# Minibinder variants against osmotically inducible protein C

Target, osmotically inducible protein C: MKATIDWTGNASFKATSGSGHSVQLDGPPDHGGQNLGPRPMEMLLMGLGGCSAFDVMSILKKSRQDVTTCHAELEAERADAVPAVFTRIHLHFVVTGKNLKENLVKRAVSLSAEKYCSASIMLEKAGVEISHTYEVHEAE

Starting binder: QSARERREDDIFIILLDKHDPLALRADEIRRQARARGLGERDKDAMRRIRALEKKMSMLERMMYEMLNVQ

Here is the predicted structure of the unmutated complex.
Amino acid sequence: MKATIDWTGNASFKATSGSGHSVQLDGPPDHGGQNLGPRPMEMLLMGLGGCSAFDVMSILKKSRQDVTTCHAELEAERADAVPAVFTRIHLHFVVTGKNLKENLVKRAVSLSAEKYCSASIMLEKAGVEISHTYEVHEAE
Amino acid sequence: QSARERREDDIFIILLDKHDPLALRADEIRRQARARGLGERDKDAMRRIRALEKKMSMLERMMYEMLNVQ
């Protein structure tokens, strides 16, 4: 897996994936940025959410669950220190579908966060406390 | 979806169905040990949990190999 990072002026960067997709990174105005894109640490948080949601959807599809939407909300705490590393991250999944079995959603979230999500496991090994919750809704 | 994919999904669901009661039982044993005021010091409870976790780990590995995970 490869990526390139190109400085584009001030605190702004263009990050390009080996798969050929780009994202602008930037800093906050009070730290030399213009808020034109996510912060580098927000990219790690978004990567965790994406990694976990991918595993949740893979498990639910294998389990023949008819999911219409999968939404993840992440909230992180950072150390009151330099560097301000992540200390706690909570993932809240909201899954909507037809005739979903709630226990299967619970198991998919638990298996993803605790066993399968590479990002979650890497962060936990680094000492980050990761927690998860879920909601299940019937599709209209 | 191919016939092979459907068969793999059937196997995955069987493995998950076997895994689920082991997880629930391990959680229940933990709750009972905490209720008795021993927690992780309850050697019989911890031995039983570790045995369940060994079985769960084997099922988890089998399911993992069937998934497209990140």

All structures, and all judgments of whether binding rose, fell or held, were computed rather than measured.

## Trial 1: D9G

By the model's reckoning, the D9G variant bound about as well as its parent, the starting design. In the binder's first helix, D9 had rested against target K62 and formed a salt bridge with it. Glycine only grazed target K62 and R64, so that bridge appeared dispensable. The substitution was not kept.

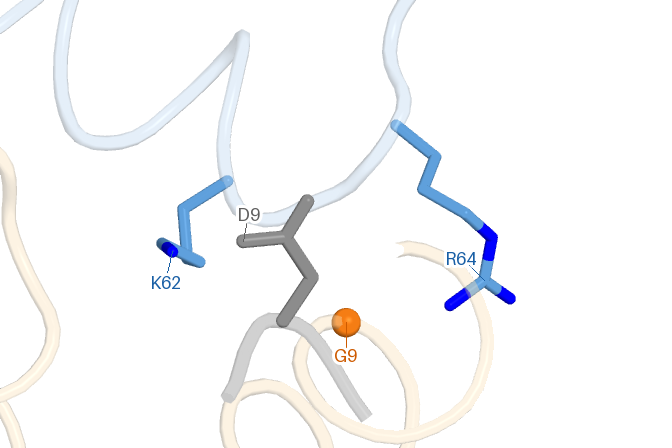
D9G beside target K62 and R64, with the old side chain in gray, the new in orange and target residues in blue. The close-ups each come from a single predicted structure, whose polar contacts are dashed; the description keeps to bonds found in a majority of the models.

## Trial 2: E60F/V69K

Computationally, the binder carrying E60F/V69K bound far less well than the parent and was dropped. In the second helix, E60 had formed a salt bridge with target K115 and a backbone hydrogen bond with target Y116, while V69, in the binder's tail, had no stable contact. The variant could not be placed reliably on the target. Loss of the charge pair was a plausible cause, though neither substitution was tested alone.

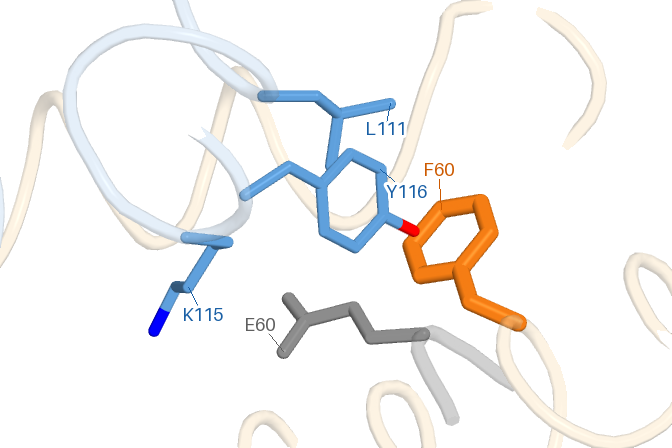
E60F, overlaid on the parent's pose, with target L111, K115 and Y116.

## Trial 3: R6V/D20N

After R6V/D20N, the binder was expected to bind much more loosely, and the parent stayed. In the first helix, R6 had made a backbone hydrogen bond to target R64, and D20 had hydrogen-bonded to target N103 and paired with target R107. Asparagine lacks the charge for that pairing, which may have mattered, but the variant gave no trustworthy structure to check.

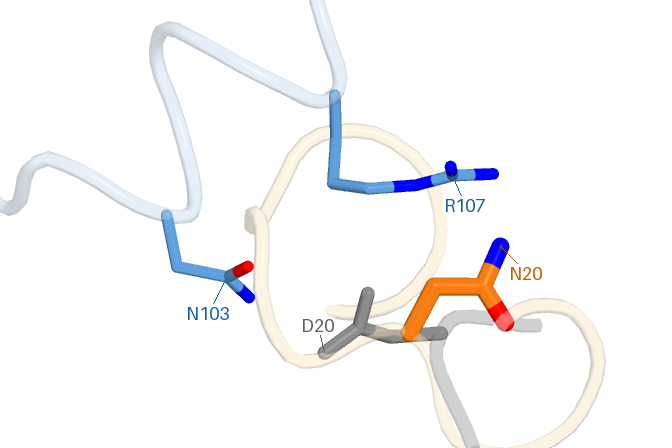
D20N, overlaid on the parent's pose, with target N103 and R107.

## Trial 4: D9E/Y64A

For D9E/Y64A, the predicted outcome was a gain of affinity. One methylene longer than aspartate, E9 lay against target K62 and R64 and moved its salt bridge from the lysine to the arginine. In the second helix, A64 still touched target Y116, as the bulky tyrosine had, and binder V69 now reached it too. Either a better charge pair or less crowding could have been responsible. This variant became the parent.

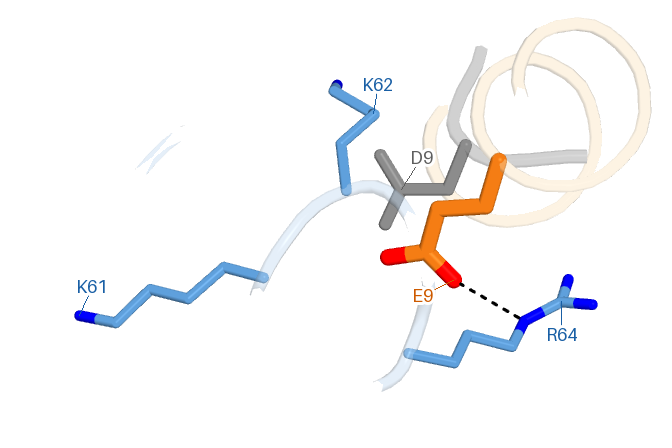
D9E with target K61, K62 and R64.

## Trial 5: M66R

The model rated the M66R variant about as good a binder as the parent. At the end of the second helix, both residues made a backbone hydrogen bond to target K62, which suggested that the side chain mattered little. Binder E8 lost its salt bridge to the same lysine at no evident cost. M66 was retained.

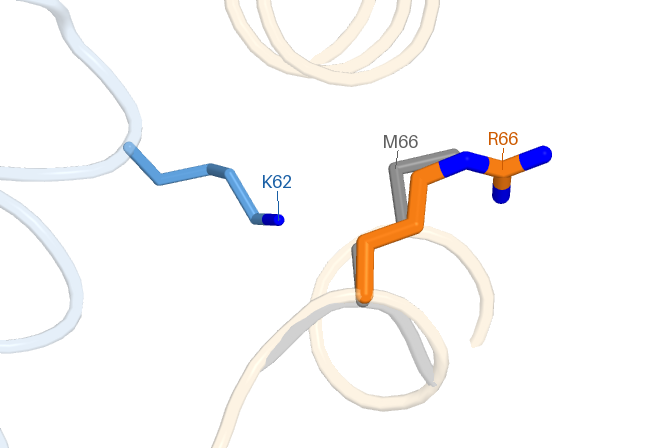
M66R with target K62.

## Trial 6: H19Y

In the computed comparison, the binder carrying H19Y bound more favorably than the parent. H19, in the first helix, had hydrogen-bonded to target R107, whereas tyrosine lay against both R107 and L111 of the target. The larger ring probably covered more nonpolar surface, outweighing the packing lost between binder D20 and target R107 and between binder N68 and target F54. H19Y was carried forward.

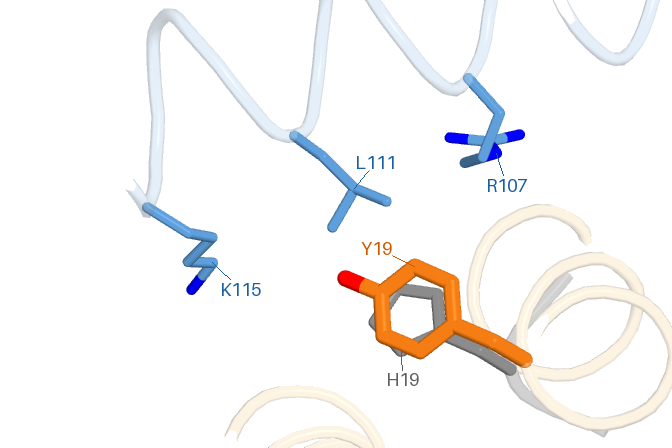
H19Y with target R107, L111 and K115.

## Trial 7: D20E/D27E

After D20E/D27E, the binder was predicted to bind tighter. E20 preserved the salt bridge to target R107. Farther along the first helix, D27 had made no lasting contact, but E27 paired with both K106 and R107 of the target. Its extra reach was the likeliest explanation, although the two substitutions were not separated. Both entered the parent.

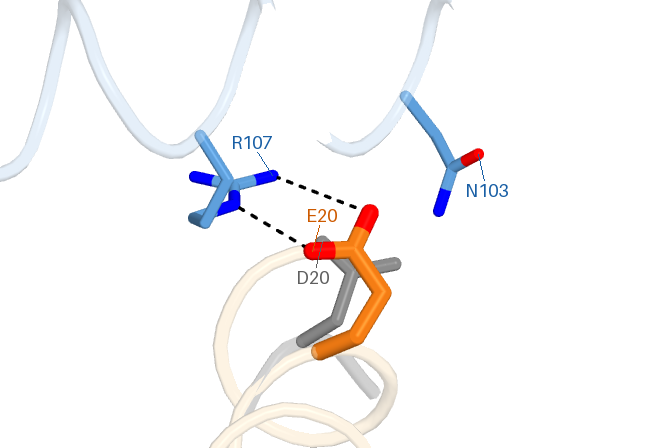
D20E with target N103 and R107.

## Trial 8: Y19H/E20S

The prediction for Y19H/E20S was a large loss of affinity, and the pair was rejected. Both new residues hydrogen-bonded to target R107, but the tyrosine's packing and the E20 salt bridge were gone. Binder E27 also lost its bridges to target K106 and R107. Hydrogen bonds seemed a poor replacement for an aromatic ring and paired charges at this basic patch.

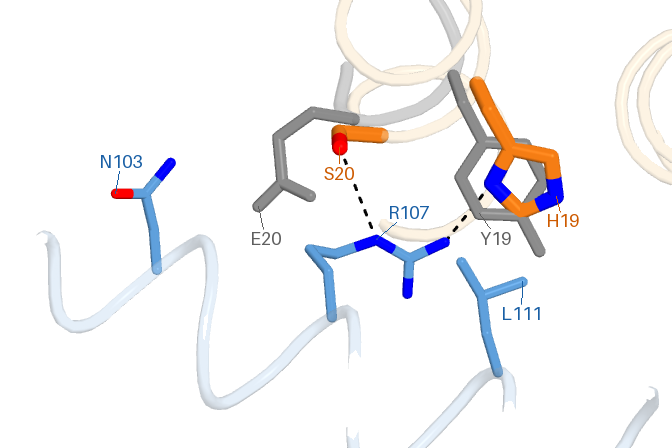
Y19H/E20S with target N103, R107 and L111.

## Trial 9: M58V

By the model's estimate, the M58V variant bound about as well as the parent. Neither residue at this second-helix position made a persistent contact with the target, consistent with the lack of effect. The parent was unchanged.

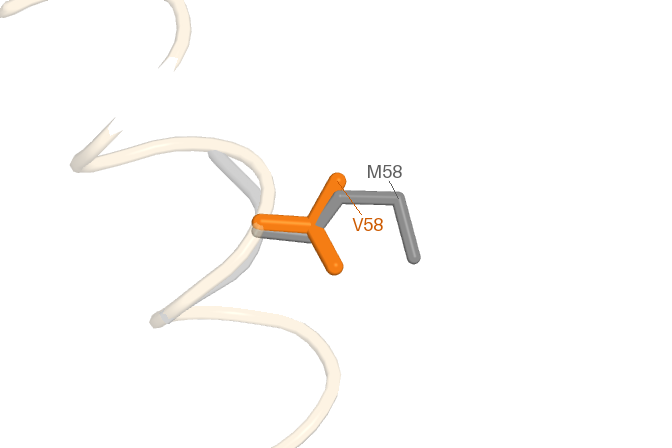
M58V, with no target residue near enough to be drawn.

## Trial 10: I14A/Y19H

Computationally, the I14A/Y19H binder compared unfavorably with the parent and was set aside. Position 14, in the first helix, had no regular target contact before or after. H19 again traded packing against target R107 and L111 for a hydrogen bond, and binder E27 again lost its bridges. The decline was smaller than with Y19H/E20S, perhaps because E20 remained and gained contacts with target N103 and R107. An effect of I14A on the binder's fold could not be excluded.

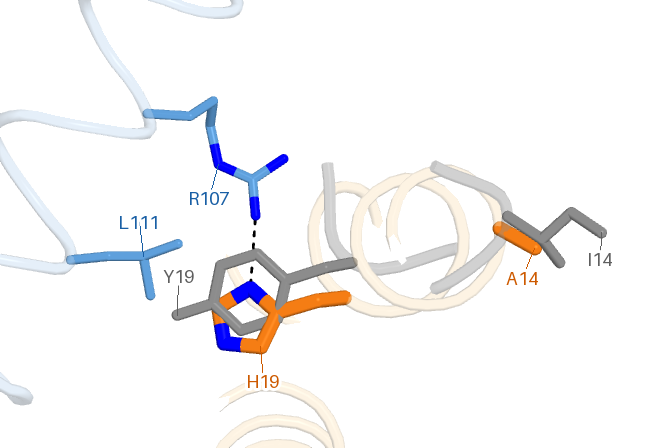
I14A/Y19H with target R107 and L111.

## Trial 11: F12Y/Y19F

With F12Y/Y19F, the binder was expected to bind far more loosely, so neither substitution was kept. F19 preserved the contacts with target R107 and L111. In the same helix, F12 had nestled against target I59, K62 and S63, but Y12 lost I59, and binder L67 came away from target S58. This pointed to a hydroxyl poorly accommodated at position 12, without ruling out a cost from removing the one at 19.

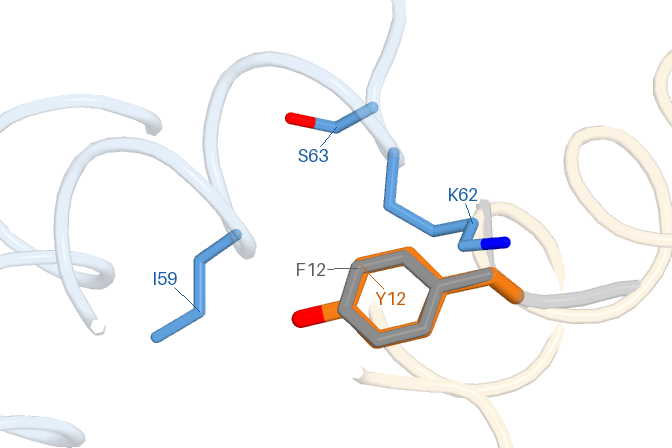
F12Y with target I59, K62 and S63.

## Trial 12: E60W/M66D

E60W/M66D brought a large predicted loss of affinity and was discarded. Tryptophan spread across target L111, K115 and Y116 but gave up the salt bridge and backbone hydrogen bond of E60, while D66 only brushed target K62. Binder A64 lost target Y116, and binder L67 lost target S58 and I59. Added bulk and new hydrogen bonds elsewhere apparently did not compensate.

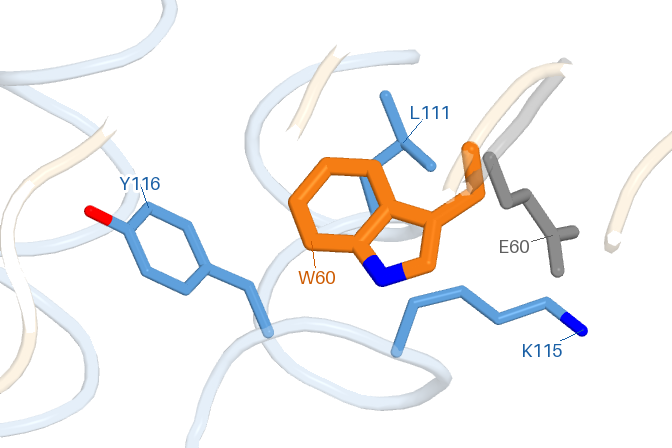
E60W with target L111, K115 and Y116.

## Trial 13: I13D

The model judged the I13D variant a weaker binder than the parent. In the first helix, I13 had rested on target S63 and R64. Aspartate exchanged that packing for a salt bridge to the arginine, and binder L67 lost target S58. With binder E9 and D10 already pairing with that arginine, nonpolar contact was probably worth more than another acid. I13 stayed.

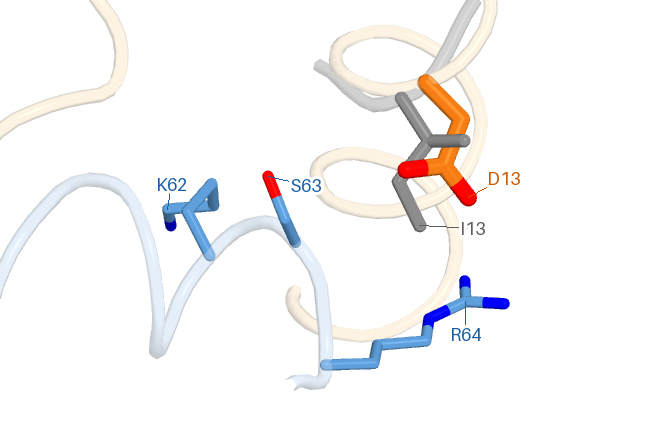
I13D with target K62, S63 and R64.

## Trial 14: M66V/V69L

In the calculations, the binder carrying M66V/V69L bound comparably to the parent. V66 lost the backbone hydrogen bond to target K62, and in the tail L69 leaned on target Y116 where V69 had touched target D55. Either both positions were tolerant or their effects cancelled. The pair was not adopted.

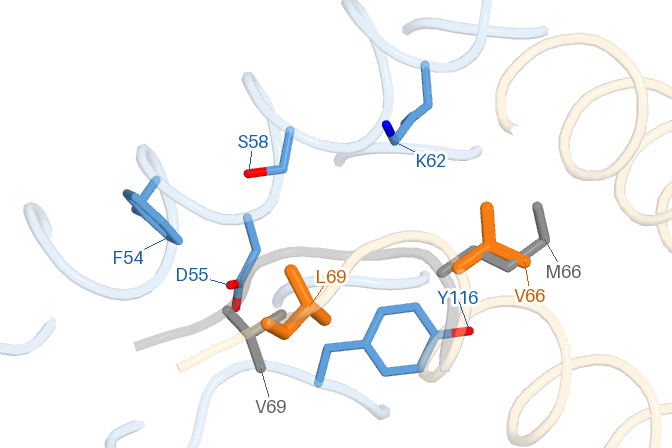
M66V/V69L with target F54, D55, S58, K62 and Y116.

## Trial 15: E60R/A64I

After E60R/A64I, the binder was predicted to bind more loosely, and the parent was retained. R60 kept the backbone hydrogen bond to target Y116 but put a positive charge beside target K115. I64 touched target Y116 as alanine had. Replacing attraction with repulsion was the simplest reading, though the added bulk at binder position 64 may have contributed.

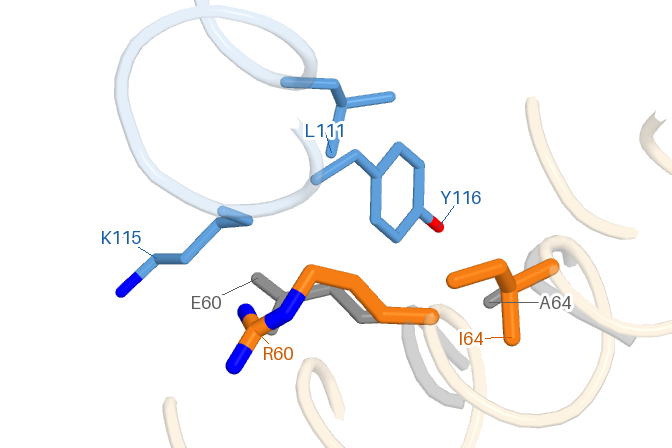
E60R/A64I with target L111, K115 and Y116.

## Trial 16: D10L/I13A

For D10L/I13A, the predicted outcome was a loss of affinity. Neither new first-helix residue held a contact with the target. The D10 salt bridge to target R64, the I13 packing on target S63 and R64, and the backbone hydrogen bond from binder R6 all disappeared. Uncovering the target arginine probably explained the result, and the pair was dropped.

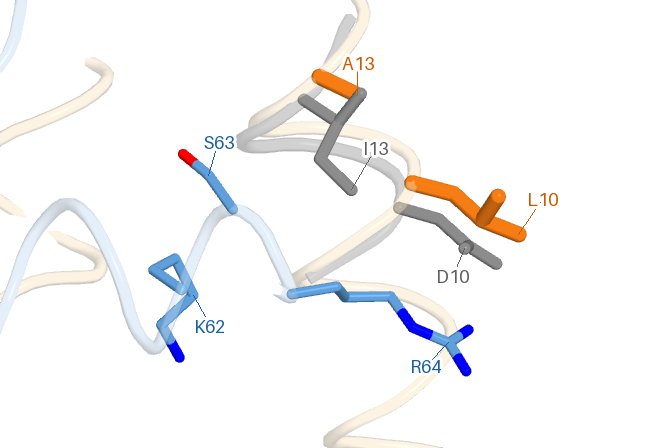
D10L/I13A with target K62, S63 and R64.

## D9E/H19Y/D20E/D27E/Y64A

The best design overall came from trial 7 and was predicted to bind far better than the start, with a confidently modelled interface.

Final binder: QSARERREEDIFIILLDKYEPLALRAEEIRRQARARGLGERDKDAMRRIRALEKKMSMLERMMAEMLNVQ

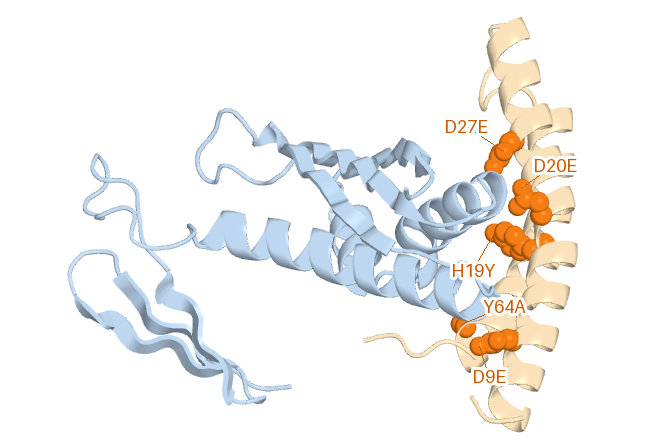
The whole final complex, with the target in pale blue, the binder in pale orange and side chains that differ from the start as orange spheres.

## What the target wants from a binder

The predictions favored acidic side chains facing the target's basic residues: binder E9 and D10 at target R64, E20 at target R107, E27 at target K106 and R107, and E60 at target K115. Every variant that replaced E60 fared worse, although each carried a second substitution.

Between those charges, they favored nonpolar packing: binder F12 on target I59, I13 on target S63 and R64, and Y19 on target R107 and L111. Binder L16 and L67 also packed at the interface but were never varied. Alanine sufficed at binder position 64, and positions 58, 66 and 69 accepted some changes.

The predictions argued against histidine at binder position 19 and aspartate at 13. On the less certain evidence of paired substitutions, they also discouraged tyrosine at 12, alanine at 13 and removal of the acid at 10, 20 or 60.